The binder covered a mostly helical surface of its target, a flagellar protein from Rhodospirillales. The site mixed hydrophobic and charged side chains and extended onto neighbouring strands and loops. All structures and outcomes here were predictions, with no experimental affinity measurements behind them.

Target sequence: MALKLRLKPCERVVINGCVVQNENRRYTLTISNFAQIIRGSDILQEEDAVTPVRRAYFLIQSMLLDPEVAANGSGAVAAMMAQLYTAFARPDIQDRIARAMGHVGERDYYKALSALRPVMEYEGTLLAPPPAASPSATPSAPAASFQADGIGHHAGG

Starting design, an 87-residue minibinder: MTKEEVIEYVKKRAKELGYSDKILERALKNEELIEGLMRLSKRDPKEVSIEGYVDAKLKIKDEIEKYFSDKIKNNKILQLILKNYRN

Here is the predicted structure of the unmutated complex.
Amino acid sequence: MALKLRLKPCERVVINGCVVQNENRRYTLTISNFAQIIRGSDILQEEDAVTPVRRAYFLIQSMLLDPEVAANGSGAVAAMMAQLYTAFARPDIQDRIARAMGHVGERDYYKALSALRPVMEYEGTLLAPPPAASPSATPSAPAASFQADGIGHHAGG
Amino acid sequence: MTKEEVIEYVKKRAKELGYSDKILERALKNEELIEGLMRLSKRDPKEVSIEGYVDAKLKIKDEIEKYFSDKIKNNKILQLILKNYRN
Repeated sequence: MALKLRLKPCERVVINGCVVQNENRRYTLTISNFAQIIRGSDILQEEDAVTPVRRAYFLIQSMLLDPEVAANGSGAVAAMMAQLYTAFARPDIQDRIARAMGHVGERDYYKALSALRPVMEYEGTLLAPPPAASPSATPSAPAASFQADGIGHHAGG
Repeated sequence: MTKEEVIEYVKKRAKELGYSDKILERALKNEELIEGLMRLSKRDPKEVSIEGYVDAKLKIKDEIEKYFSDKIKNNKILQLILKNYRN
């Protein structure tokens, strides 16, 4: 089954370990066979993989980028995913974790990562400070100016 | 939970799961982790289990993470890809 990959101007994507950069226009690629694909904007750096969900994402990303990691590490990732499944109580979040586990089992790491991104966002909301209603708060522009306060600055929290 | 309550809970849970003191010491020195767990403990239990979340964090055992870290660190192509996208 062919995959249509719509690329923004100058967007970078990794296809089967190859860093591909689009030119200065929008283009669509048709990828006729299965390929391990991740958009550059979806790549997580190891130093940012500091929460359980982000760590699982990073490990699955490494399996996507390197077939040797995929061949040798899938059991450890599956164990982590099962633990994440028990950590979250919302059924829709648990369903996304279960789908990601299934995608890892099918070696479809692109879809596994896609299923996990909303889980990472949800985790971030749980770890972030609650929205302040305090009347004593100075406008939180420096703290919320997005140097990312607390546990989540560079880790997305 | 207070900071002290979170620390005591992590210590208790690490002992129950049989984790080494080295893993526990590393976790307790991460102030961002502790503060995140404090916030997490105030969330509705119908959203997240703090016990399950702490367990997930602790189950990254040195040998499993070392296996992935070694494979990632020793993979020149993977490291080049990650560097190529670094902001």

Each variant was made from, and compared with, the best design so far, called the reference. Substitutions always refer to the binder.

## Variant 1: p.Glu32Tyr and p.Ala56Tyr

Binder Glu32 had no consistent target contact, while Ala56, in helix 4, sat against target Pro52 and Gln83. The pair was predicted to be harmful, and the starting design remained the reference. The complex could not be modelled reliably. Crowding at position 56 was plausible, but neither tyrosine was tested alone.

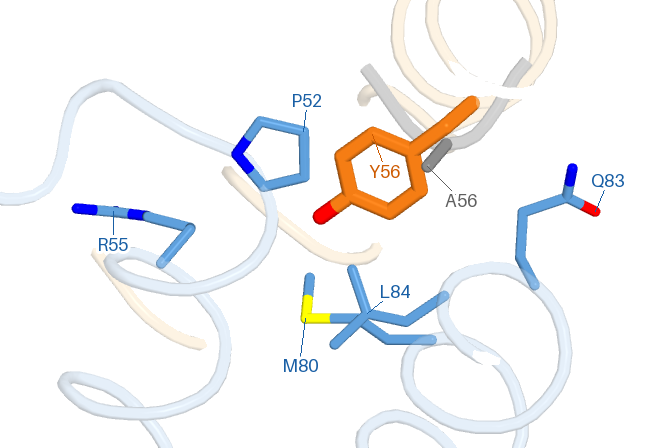
p.Ala56Tyr, with the old side chain gray, the new one orange and target residues, including Pro52, Gln83 and Leu84, blue. Only one of the repeated predictions is pictured each time, with dashes for its possible hydrogen bonds; a bond that most other predictions lack is treated as absent in the text.

## Variant 2: p.Asn75Ser

Asn75, in the binder loop before helix 5, hydrogen-bonded to target Asp66. Serine was expected to enhance affinity greatly and was carried forward. It kept that bond, while binder Tyr53, Ile60 and Glu63 gained packing and some other contacts disappeared. Making the bond with a shorter side chain may have let helix 4 settle better.

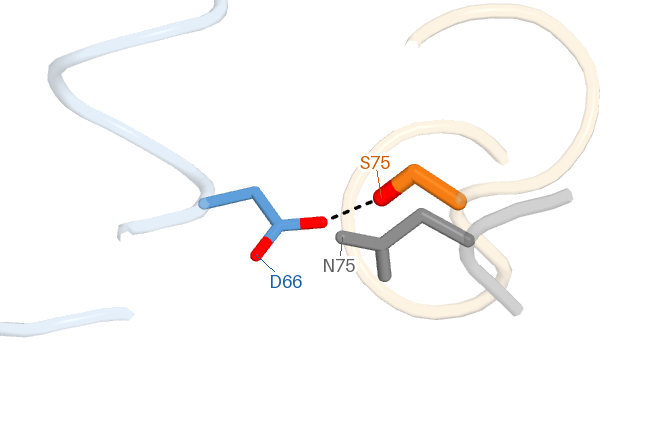
p.Asn75Ser beside target Asp66.

## Variant 3: p.Ile60Trp

Ile60, in binder helix 4, lay among target Pro52, Met80 and Leu84. This variant was predicted to bind much more weakly and was dropped. Tryptophan reached target Thr51 and Arg55 but lost Leu84, suggesting that its broad ring could not fit where isoleucine had.

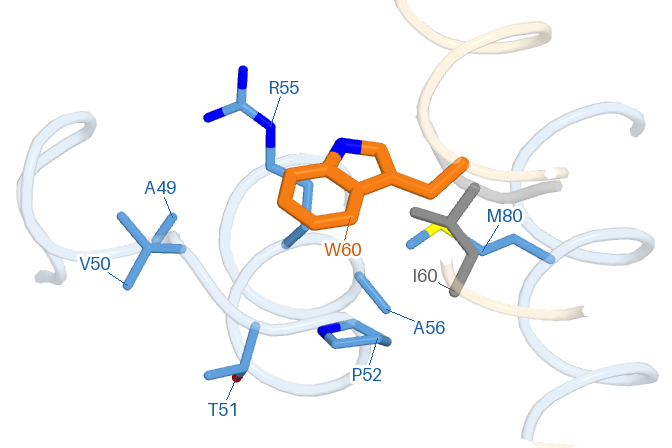
p.Ile60Trp with target residues including Thr51, Pro52, Arg55 and Met80.

## Variant 4: p.Asn30Met and p.Ile64Glu

Binder loop residue Asn30 only grazed target Val50, and Ile64, in helix 4, rested against target Arg55 and Met80. The variant was expected to be a stronger binder and became the reference. Met30 packed against Val50, while Glu64 formed a salt bridge with Arg55 and touched target Leu59. Either gain may have outweighed the proximity of Glu64 to the target's similarly charged Glu46.

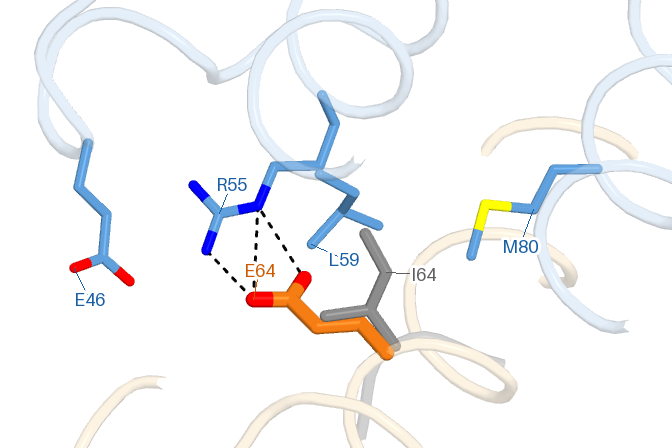
p.Ile64Glu among target Glu46, Arg55, Leu59 and Met80.

## Variant 5: p.Gly36Lys and p.Ser75Phe

Gly36, in binder helix 3, hardly reached target Leu127, while Ser75 held the hydrogen bond to target Asp66. Together the substitutions were expected to reduce affinity, and neither was kept. Lys36 leaned on Leu127, but Phe75 found no lasting partner and helix 5 lost some packing. Losing the serine hydroxyl was a likely cause, although the lysine could have contributed.

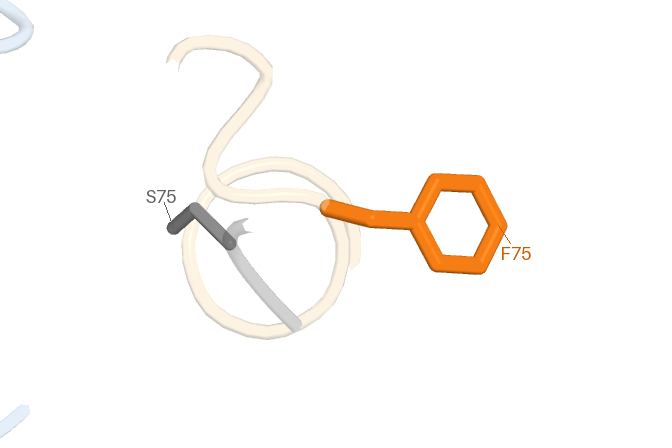
p.Ser75Phe, with the old binder overlaid on the new pose and no target residue near enough to draw.

## Variant 6: p.Ile60Phe

Binder Ile60 now touched target Pro52, Arg55, Met80 and Leu84. Phenylalanine was inferior by the score, so isoleucine stayed. The ring picked up target Ala56 but, like tryptophan, gave up Leu84. This hydrophobic patch seemed to suit a compact, branched side chain better than an aromatic one.

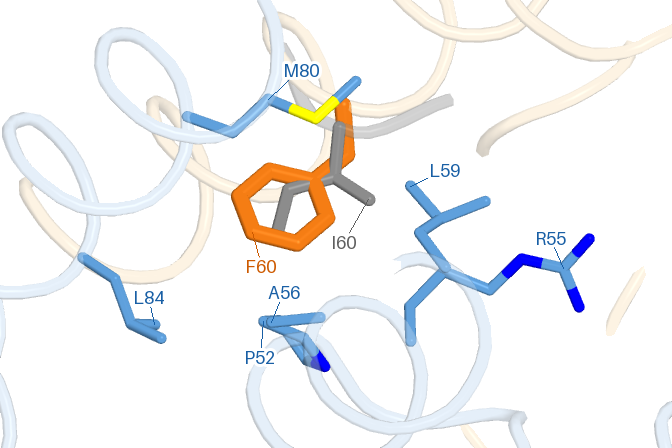
p.Ile60Phe with target residues including Pro52, Ala56, Met80 and Leu84.

## Variant 7: p.Arg86Tyr

Near the binder's C-terminus, Arg86 packed against and hydrogen-bonded to target Gln45, and formed a salt bridge with target Glu47. Tyrosine was predicted to be harmless but offered no advantage and was not adopted. It touched both residues and hydrogen-bonded to the glutamate, which perhaps offset the lost interactions.

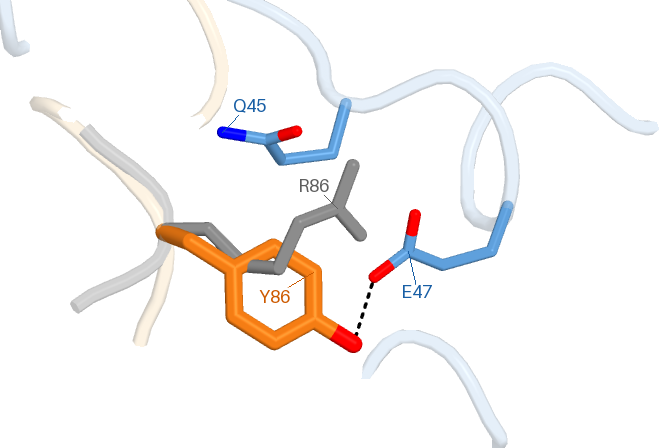
p.Arg86Tyr next to target Gln45 and Glu47.

## Variant 8: p.Arg39Tyr

Arg39, in binder helix 3, lay along target Leu127, Ala128 and Pro129, hydrogen-bonding to the backbone of Leu127 and Ala128. The tyrosine variant was predicted to bind more tightly and became the reference. The hydrogen bonds were gone, but packing extended to target Pro130. Aromatic rings often sit well against proline, which may have been worth more than polar bonds that compete with water.

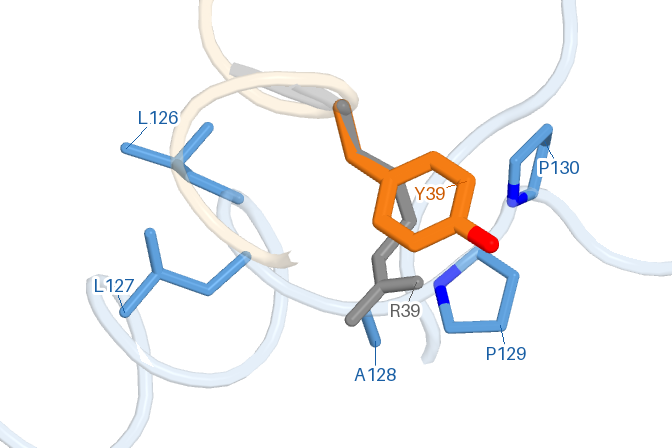
p.Arg39Tyr along target Leu126 through Pro130.

## Variant 9: p.Tyr85Phe

Tyr85, in binder helix 5, covered target Arg12, Val14, Val19, Gly40 and Ile43. Removing its hydroxyl was expected to leave affinity about the same, and the reference stood. Phenylalanine covered the same residues, so the hydroxyl appeared dispensable.

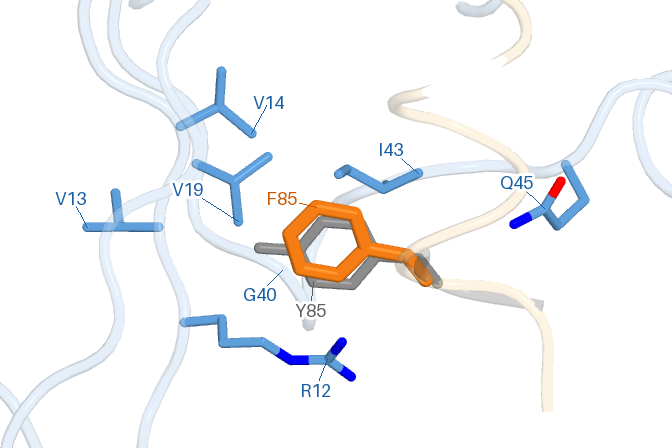
p.Tyr85Phe with target residues including Arg12, Val14, Val19 and Ile43.

## Variant 10: p.Leu40Thr

Leu40, in binder helix 3, made a hydrophobic contact with target Leu127. The variant was expected to be a weaker binder and was set aside. Threonine traded that contact for a hydrogen bond to the backbone of target Leu126, apparently too little compensation for the lost nonpolar packing.

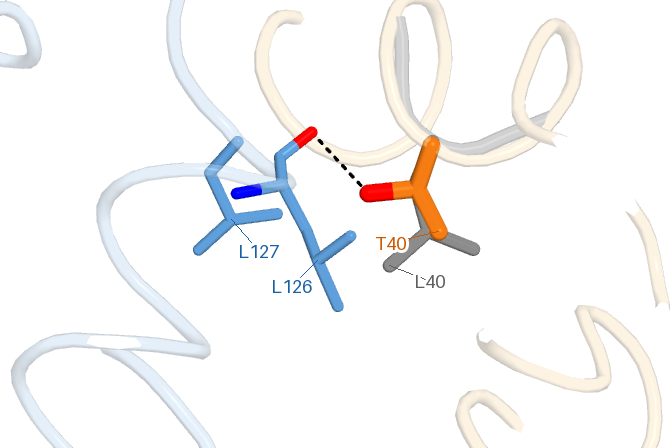
p.Leu40Thr near target Leu126 and Leu127.

## Variant 11: p.Leu37Thr and p.Tyr85Ile

Leu37, in binder helix 3, only brushed target Leu127, while Tyr85 occupied the patch around target Val14 and Ile43. The pair was about level by the score and was not retained. Thr37 made no regular contact. Ile85 lost target Val14 and Val19, kept the other packing and formed a backbone hydrogen bond to target Arg12. A ring seemed unnecessary there, though compensation between the substitutions could not be excluded.

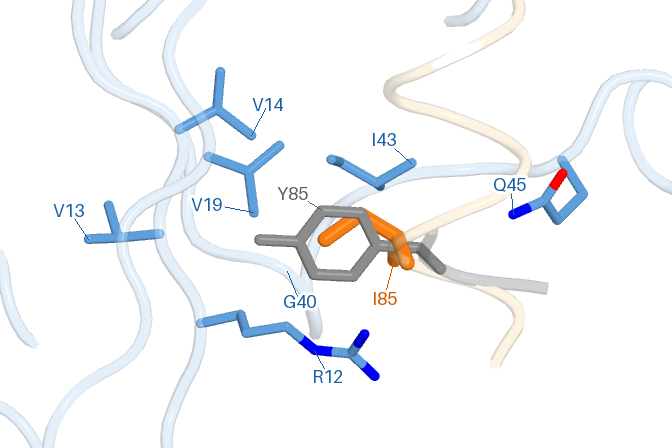
p.Tyr85Ile with target residues including Arg12, Val14, Gly40 and Ile43.

## Variant 12: p.Lys57Tyr

Lys57, in binder helix 4, rested on target Pro52. Tyrosine was predicted to be neutral, and lysine stayed. The ring met the same proline, suggesting that either side chain supplied enough nonpolar surface. Extra packing by binder Leu33 brought no evident benefit.

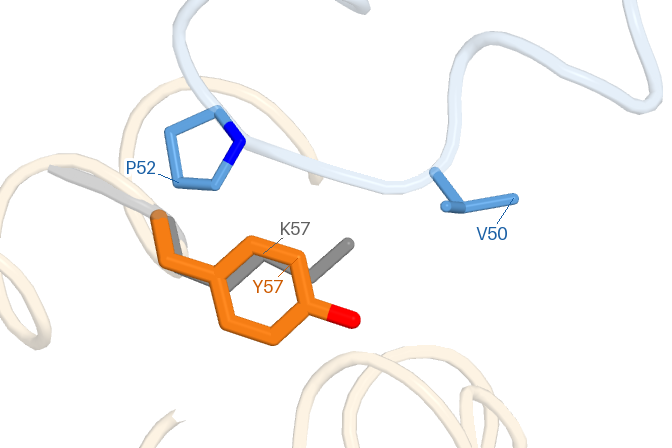
p.Lys57Tyr beside target Val50 and Pro52.

## Variant 13: p.Arg43Leu

From a binder loop, Arg43 hydrogen-bonded to the backbone of target Thr125, Leu126 and Ala128, and also lay against Leu126. Leucine was expected to reduce affinity sharply and was rejected. It kept only the packing, and binder Tyr39 lost contact with target Ala128 and Pro130. Arginine had probably anchored the carbonyls at the end of the target helix, which a hydrocarbon side chain cannot do.

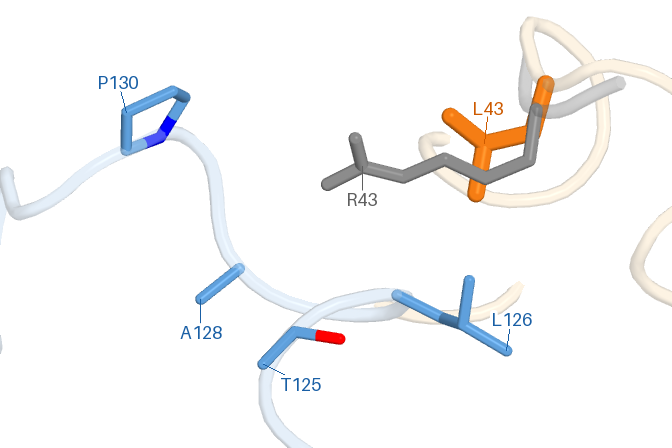
p.Arg43Leu with target Thr125, Leu126, Ala128 and Pro130.

## Variant 14: p.Glu64Arg

Binder Glu64 paired with target Arg55 and touched Leu59. With the charge reversed, the variant was predicted to bind far more weakly, so glutamate stayed. Arg64 had no stable target contact, and the interface rearranged, with binder Glu65 and Ser69 engaging Arg55 instead. Repulsion between the arginines was a likely cause.

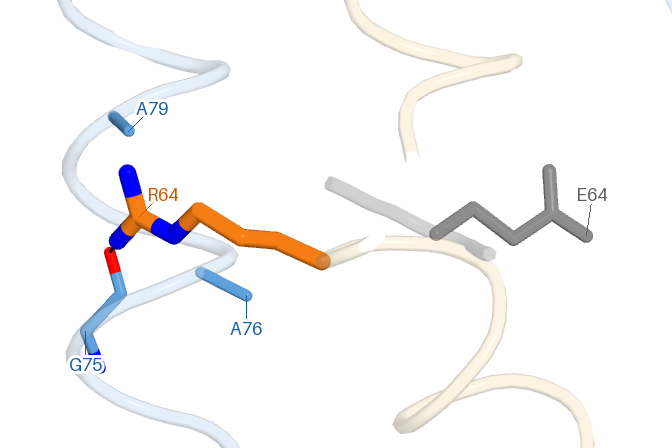
p.Glu64Arg near target Gly75, Ala76 and Ala79, with the old binder overlaid on the new pose.

## Variant 15: p.Lys46Ile and p.Ala56Ile

Binder loop residue Lys46 skimmed target Ala89 and Arg90, while binder Ala56 sat against target Gln83 and Leu84. The pair was far inferior by the score and was discarded. No trustworthy pose emerged, so contacts could not explain the result. As in variant 1, added bulk at position 56 was suspect but was not isolated.

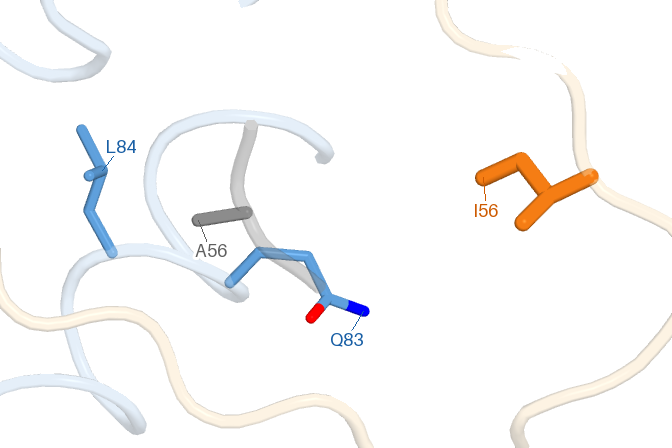
p.Ala56Ile beside target Gln83 and Leu84, with the variant overlaid on the earlier design's pose.

## What the predictions favored

The best design was variant 8, carrying p.Asn30Met, p.Arg39Tyr, p.Ile64Glu and p.Asn75Ser. It was predicted to bind far more tightly than the start, with a confidently modelled interface.

Its sequence: MTKEEVIEYVKKRAKELGYSDKILERALKMEELIEGLMYLSKRDPKEVSIEGYVDAKLKIKDEEEKYFSDKIKNSKILQLILKNYRN

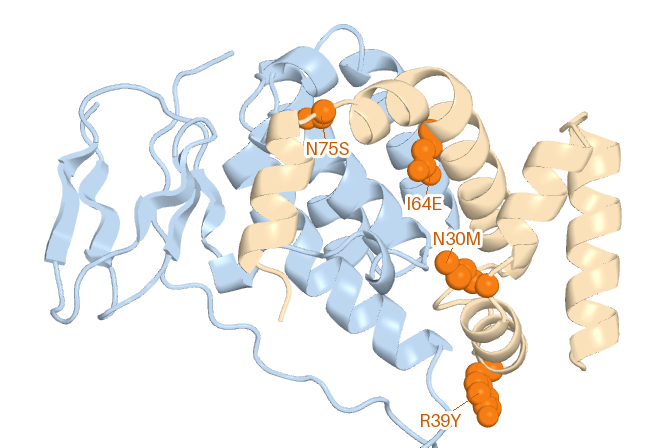
The whole final complex, with the target pale blue, the binder pale orange and the substituted side chains as orange spheres.

Along binder helix 4, the predictions favored isoleucine at 60 and an acidic side chain at 64 facing target Arg55, although the gain with Glu64 came jointly with Met30. Binder Tyr53 and Phe68 also packed broadly but were never varied. At 75, a small hydrogen-bond donor suited target Asp66.

Around the target stretch from Thr125 to Pro130, the preferred binder residues were tyrosine at 39 for the prolines, leucine at 40 for hydrophobic packing and arginine at 43 for backbone hydrogen bonds. Binder positions 57, 85 and 86 were more permissive, at least for replacements that kept most of their packing.

The predictions argued against aromatic rings at binder position 60, positive charge at 64, a small polar residue at 40 and loss of the donors at 43. Less certainly, because they were tried only in pairs, they also disfavored larger residues at 56 and phenylalanine at 75.